Substitutions in a minibinder against a bleomycin resistance protein

The target is the bleomycin resistance protein from Pseudomonadota.

Target sequence: MTDHATANLPSRDLDKTAAFYVALGFEVGFKDDGWMILSRGNLQLEFFPHAELDPRTSCFSACLRVDDLDALYADFSKSNLPNDCWSVPRMDKPEVMPFGLRMFHLIDLDGSLLRCIDNRATSSAN

Starting binder sequence: GLINWDSEIYKDLSDEEKTFLEDYLKENGITVDQFERLVRIYALDPEDEAAAAKWLVRELKEQ

Backbone model:
């Protein structure tokens, strides 16, 4: 195991968060009443209980920077999440944002933002 | 509330886009604070907020 940092995100209900992320293609690496660790390959997210969180105003986020964004999008799309600006949860489609990154956004069931960023979308002219 | 059109967030919107946004927020019962929070969510950092607002207006039109 190499040194790394992980995102820590809130969950109003760890069982529901586990089910949500497993449907996206994550696996449960650790879970008890007070903490949860989920992984998809080298991606790792950790969750802590926050029963009184308001998902409409959450400011928690993480970046998922991947070499194969289309594979990640395909996995996430199996959940058929709404693609609008207001639903919680929701997701949109990969596109090149005005600030130059190819990415899509996922808002999870507790309002946390995942920025899903394509490591390979920006190539030099050569 | 009233939109502050002097805010940097709105600098890249056309008059047509501003009219659309005003009407959209009113018709859907969405406050200015709710919209501007959405801009901050989708912006990568504060300097991207104008671009994110313009992108969001397009997304709202396409719903």
């Amino acid at each position: 195991m190499t040194d790394h940092a992980t995102a820590n995100l809130p969950s109003r209900d760890l069982d529901k968060t586990a089910a949500f992320y497993v449907a996206l293609g994550f696996e449960v690496g650790f879970k008890d009443d007070g903490w949860m660790i989920l992984s998809r390959g080298n991606l790792q997210l950790e969750f802590f209980p926050h029963a009184e969180l308001d998902p409409r105003t959450s400011c928690f986020s993480a970046c998922l920077r991947v070499d194969d964004l289309d594979a990640l999008y395909a996995d996430f799309s199996k959940s058929n999440l709404p693609n609008d600006c207001w639903s919680v949860p929701r997701m949109d489609k990969p596109e090149v944002m005005p600030f130059g990154l190819r990415m899509f956004h996922l808002i999870d069931l507790d309002g946390s933002l995942l920025r899903c960023i394509d490591n390979r979308a920006t190539s030099s002219a050569n | 509330g009233l939109i502050n059109w002097d805010s940097e967030i709105y600098k890249d919107l056309s008059d047509e886009e501003k009219t659309f946004l005003e009407d959209y927020l009113k018709e859907n019962g969405i406050t200015v604070d709710q919209f501007e929070r959405l801009v901050r969510i989708y912006a990568l950092d504060p300097e991207d907020e104008a671009a994110a607002a313009k992108w969001l207006v397009r997304e709202l039109k396409e719903q």

Every structure and binding effect described here is computed, and none has been measured.

Assume p.Gln63Trp is introduced into the binder. Is binding to the target predicted to drop?

Prediction: Yes, sharply. Gln63, the binder's last residue, rests against target Asp84. With tryptophan there, the mutant cannot be placed reliably on the target. The large ring may fit poorly beside that acidic loop residue. The starting design remains our reference, the best so far, on which each mutant is built and against which it is judged.

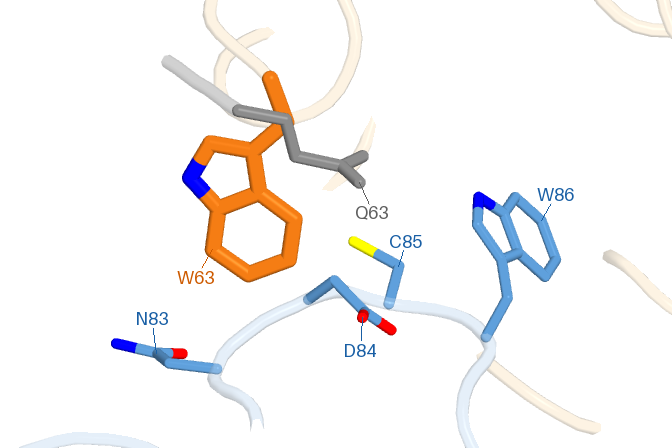
The site of p.Gln63Trp, with the old side chain in gray, the new one in orange, and target Asn83, Asp84, Cys85 and Trp86 in blue. In every panel, a dashed line is a polar contact in that particular model; some don't hold up in repeat predictions, and the text doesn't count them.

A quick check on p.Trp55Asn: gain, loss, or wash?

Prediction: A large loss. Trp55, in the binder's third helix, hydrogen-bonds to target Glu95 and lies against Glu95, Met97 and Pro98. The mutant has no convincing bound arrangement, probably because a small amide cannot cover the surface that an indole ring does.

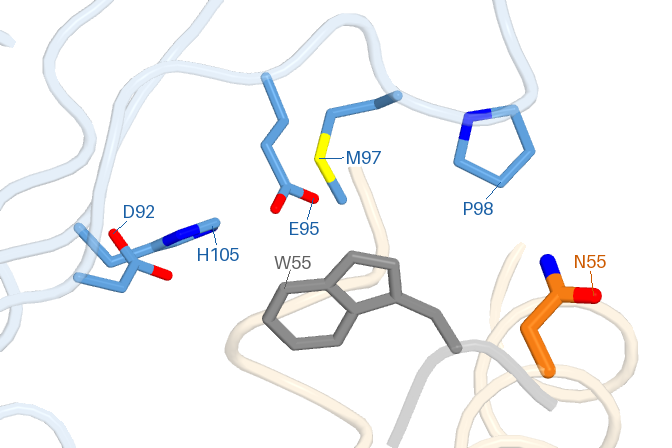
The p.Trp55Asn substitution near target Glu95, Met97, Pro98 and His105.

How is binding affected by p.Leu60Met?

Prediction: Negatively. Leu60, late in the third helix, touches target Cys85 and Trp86, while methionine keeps only Trp86. Both side chains are hydrophobic, so the branched shape of leucine may be what matters.

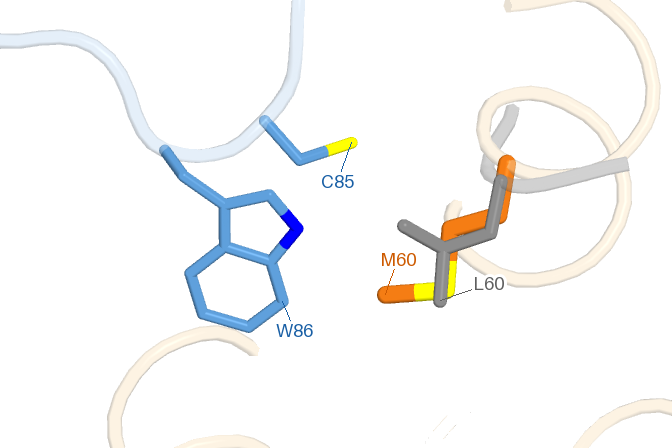
The p.Leu60Met substitution beside target Cys85 and Trp86.

Suppose we introduce p.Leu44Arg. Should we expect binding to drop?

Prediction: Yes, steeply. Leu44, in a binder loop, sits against target Phe99 and Leu101. Arginine leaves no trustworthy complex to inspect, but a positive charge is plausibly unwelcome on this nonpolar patch, with target Arg115 nearby.

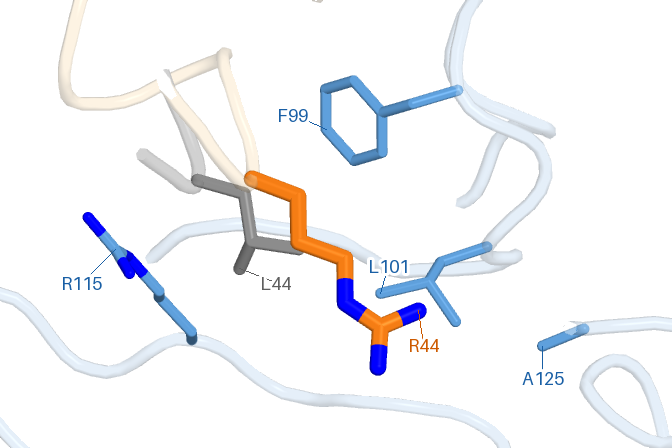
The p.Leu44Arg substitution with target Phe99, Leu101 and Arg115.

Is p.Ala43Gln a gain, a loss, or a wash?

Prediction: A loss. Ala43, in the same loop, only grazes target Arg115. The mutant gains a backbone hydrogen bond to that residue, but binder Leu60 loses its contact with target Trp86. The new bond apparently does not repay the lost packing.

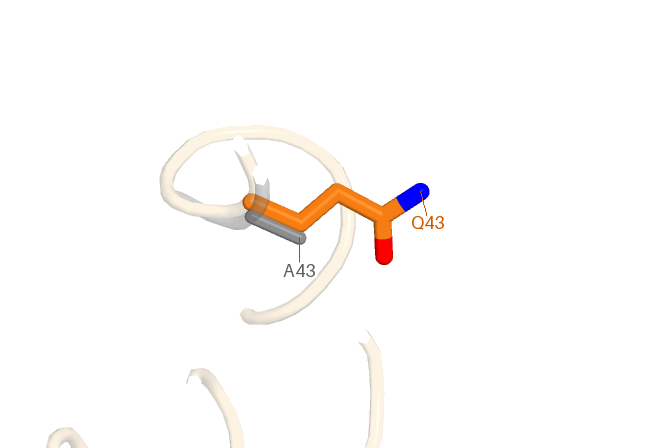
The p.Ala43Gln substitution, with no target residue near enough to be drawn.

What does p.Arg37Tyr do to binding?

Prediction: It improves it. Arg37, in the second helix, touches target Thr57 and hydrogen-bonds to the backbone of Arg56, Thr57 and Ser58. Tyrosine lies along the same stretch and keeps the bond to Ser58. The benefit could come from the ring, or simply from removing a flexible, positively charged side chain near target Arg56. This mutant becomes the reference.

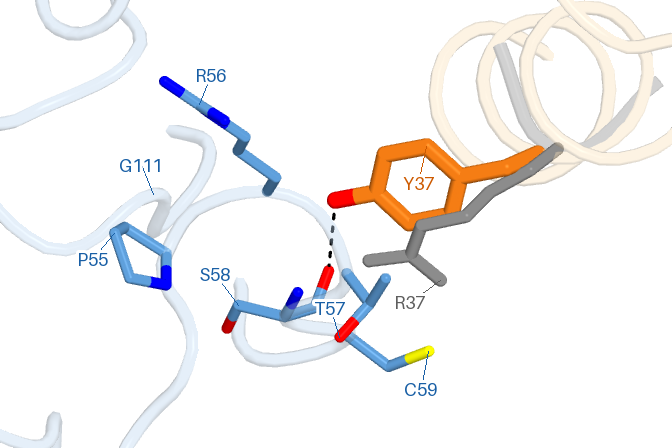
The p.Arg37Tyr substitution alongside target Arg56, Thr57 and Ser58.

Assume p.Ala51Tyr is added. Is binding predicted to fall?

Prediction: Yes, by a wide margin. Ala51, in the third helix, meets target Pro98, and with tyrosine no dependable binding position emerges. A likely reading is that the space holds a methyl group but not an aromatic ring.

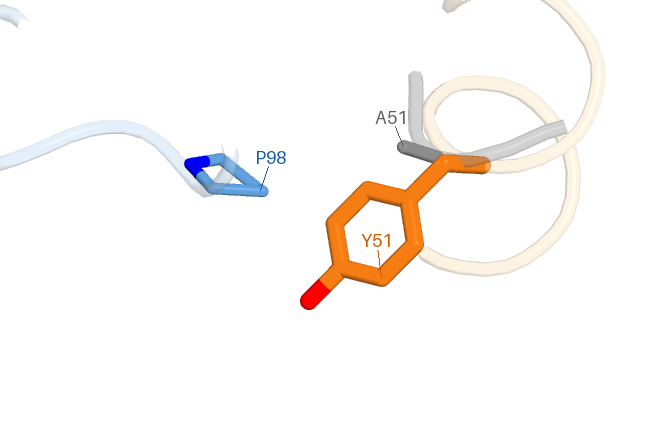
The p.Ala51Tyr substitution next to target Pro98.

A quick check on p.Ile41Arg: gain, loss, or wash?

Prediction: A gain. Ile41, in the second helix, offers only a backbone hydrogen bond to target Arg115. Arginine keeps it, leans on target Leu113, and bonds to the target backbone at Ser58, Phe60 and Gly111. Its long stem and hydrogen-donating tip seem well suited to reaching backbone carbonyls here. The reference now carries p.Arg37Tyr + p.Ile41Arg.

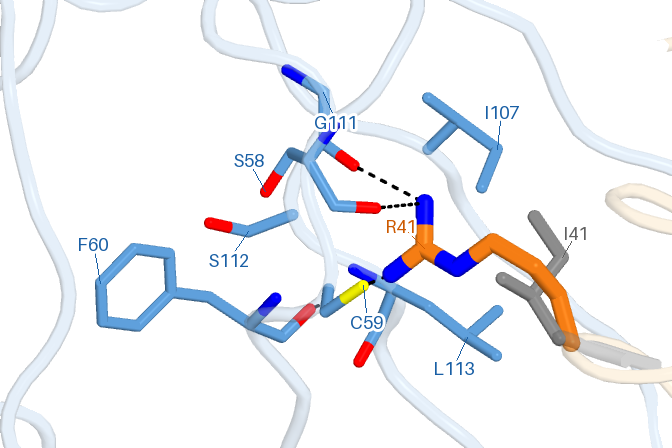
The p.Ile41Arg substitution among target Ser58, Phe60, Gly111 and Leu113.

How is binding affected by p.Arg41Met?

Prediction: Negatively. Methionine preserves the contact with target Leu113 and the backbone bond to Arg115, but gives up the bonds to Ser58, Phe60 and Gly111. This suggests that arginine's polar tip supplies much of its advantage.

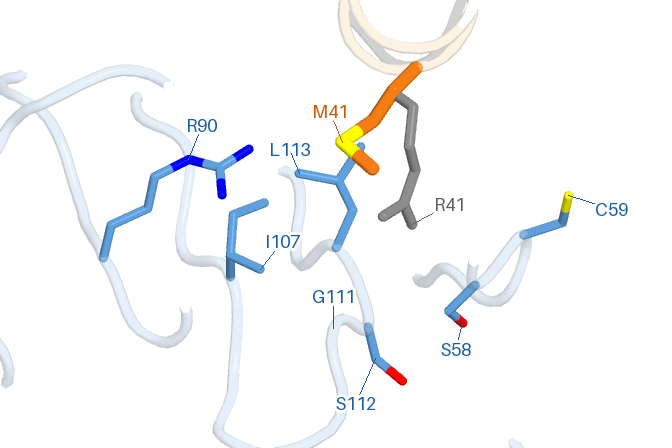
The p.Arg41Met substitution with target Ser58, Gly111 and Leu113.

Suppose the binder carries p.Leu44Tyr. Is binding expected to drop?

Prediction: No, it stays about level. Like leucine, tyrosine covers target Phe99 and Leu101, and it adds a hydrogen bond to target Arg65. Meanwhile binder Trp55 loses a contact that it makes with target His105 in the reference. The changes may offset each other, and Leu44 stays.

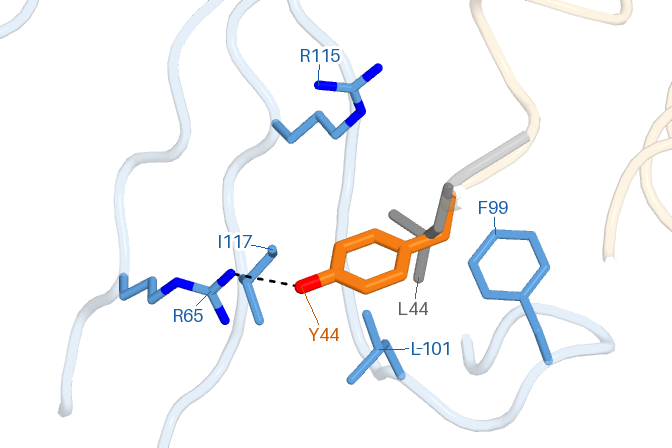
The p.Leu44Tyr substitution near target Arg65, Phe99 and Leu101.

What about p.Ala52Val: gain, loss, or wash?

Prediction: A gain. Ala52, in the third helix, has no consistent contact with the target, whereas valine reaches target Phe99. Elsewhere, binder Tyr24 and Tyr42 gain packing against target Trp86 and Leu113 respectively, while binder Leu44 loses target Leu101 and binder Trp55 loses target His105. A slightly larger nonpolar group probably fills a gap and lets the interface resettle. Val52 joins Tyr37 and Arg41 in the reference.

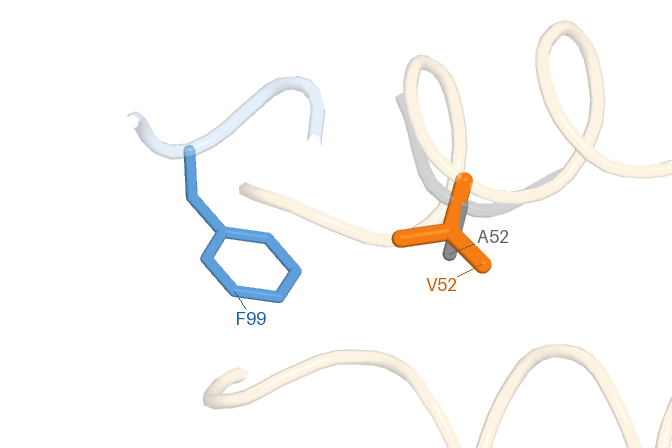
The p.Ala52Val substitution beside target Phe99.

How does binding respond to p.Tyr37Asp?

Prediction: Hardly at all. In the current reference, Tyr37 touches target Thr57 and bonds to the backbone of Ser58, while aspartate makes no lasting contact. The earlier gain at this position may therefore owe more to removing arginine than to adding tyrosine. The reference keeps Tyr37.

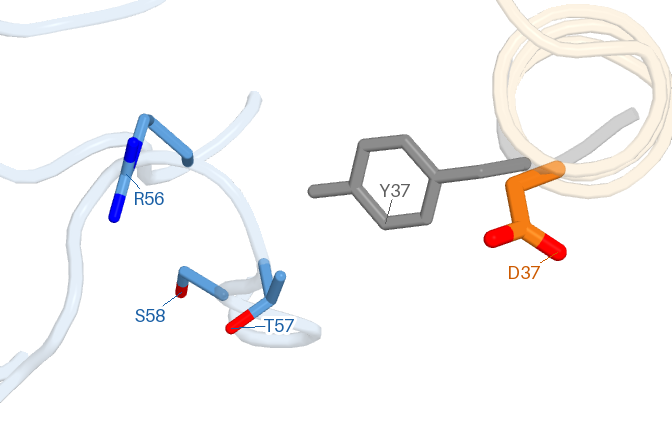
The p.Tyr37Asp substitution with target Arg56, Thr57 and Ser58.

Assume p.Ile30Met is introduced. Is binding predicted to weaken?

Prediction: Yes. At this binder loop position, either side chain touches target Trp86. In the mutant, however, binder Leu60 loses its hold on Trp86, although binder Trp55 regains target His105. As with p.Ala43Gln, disturbed packing around Trp86 is a plausible cause.

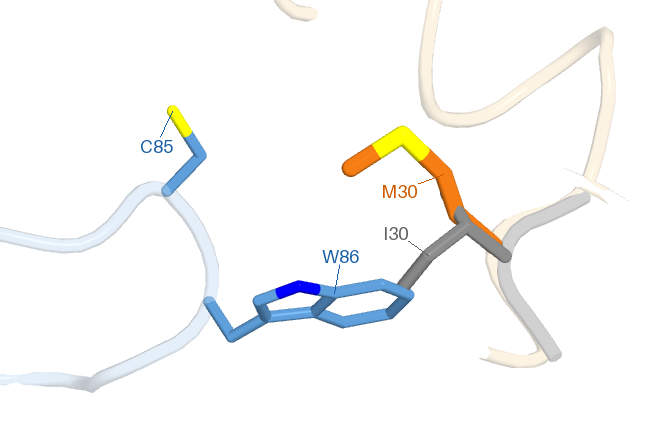
The p.Ile30Met substitution near target Cys85 and Trp86.

A quick check on p.Arg41Phe: gain, loss, or wash?

Prediction: A loss. The ring lies against target Ser58, Cys59 and Leu113, and the backbone bond to Arg115 survives, but the bonds to Ser58, Phe60 and Gly111 disappear. Other contacts shift too: binder Ala43 and Leu44 engage target Arg115 and binder Trp55 meets target His105, while binder Tyr24, Tyr42 and Leu44 lose packing against target Trp86, Leu113 and Phe99 respectively. As with methionine, nonpolar contact seems unable to replace arginine's hydrogen bonds.

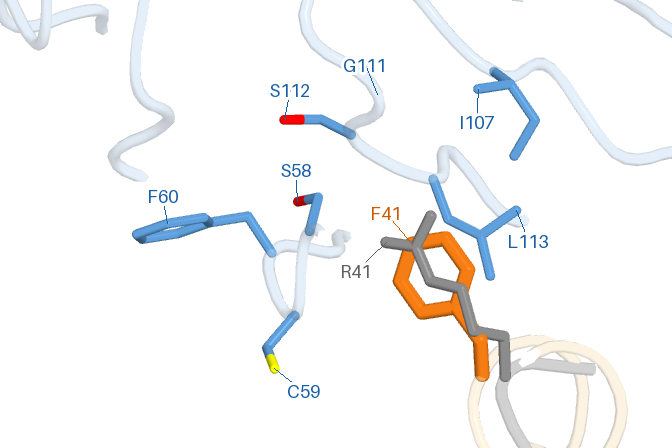
The p.Arg41Phe substitution among target Ser58, Cys59, Phe60, Gly111 and Leu113.

How is binding affected by p.Leu44Gly?

Prediction: It isn't, really. Glycine gives up leucine's contact with target Phe99 and merely brushes Arg115, and binder Arg58 loses its salt bridge to target Glu95. The contacts do not explain why this costs so little. It does suggest that arginine's penalty at position 44 comes from what it brings, more than from the absence of leucine. The reference is unchanged.

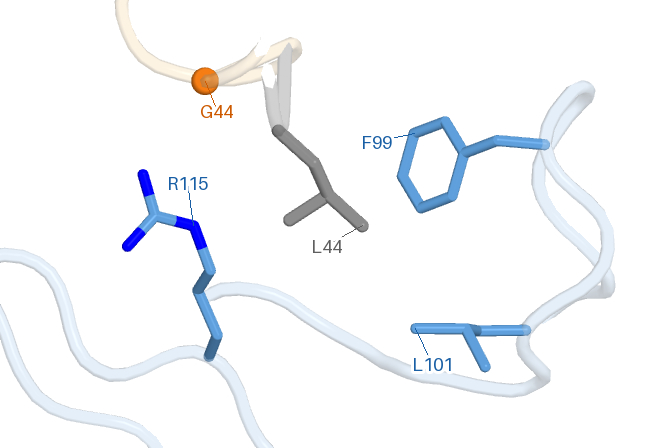
The p.Leu44Gly substitution with target Phe99, Leu101 and Arg115.

Suppose we introduce p.Tyr42Asn. Is binding predicted to drop?

Prediction: Yes, severely. Tyr42, in the second helix, hydrogen-bonds to target Arg90 and rests against His105 and Leu113. Asparagine offers only a hydrogen bond to His105, and binder Tyr24 also loses its packing against target Trp86. The site appears to need tyrosine's combination of reach, ring surface and hydroxyl group.

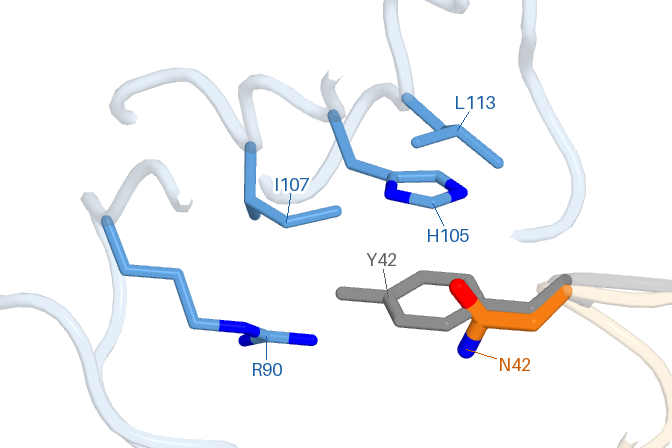
The p.Tyr42Asn substitution near target Arg90, His105, Ile107 and Leu113.

The best design overall is therefore p.Arg37Tyr + p.Ile41Arg + p.Ala52Val. It is predicted to bind far better than the starting design, and its interface is modelled with confidence.

Final binder sequence: GLINWDSEIYKDLSDEEKTFLEDYLKENGITVDQFEYLVRRYALDPEDEAAVAKWLVRELKEQ

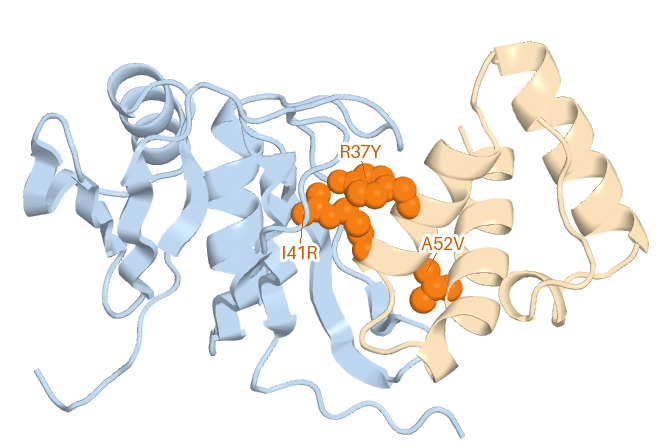
The whole final complex, with the target in pale blue, the binder in pale orange, and the side chains that differ from the start as orange spheres.

So what does this target want from a binder? The predictions favor aromatic side chains that both pack and hydrogen-bond: Tyr42 against target Arg90, His105 and Leu113, and Trp55 across target Glu95, Met97 and Pro98. At binder position 41 they favor arginine, which bonds to the target backbone where the side chains of isoleucine, methionine and phenylalanine cannot. They also favor closely fitted nonpolar groups, with Ile30 and Leu60 around target Trp86, a small Ala51 against target Pro98, and Val52 against target Phe99.

Binder positions 37 and 44 look more forgiving, accepting tyrosine or aspartate at the former and leucine, tyrosine or glycine at the latter, although arginine is disfavored at both. The predictions also argue against bulky rings at 51 and 63, methionine at 30 and 60, glutamine at 43, and shrinking Tyr42 or Trp55 to a small amide.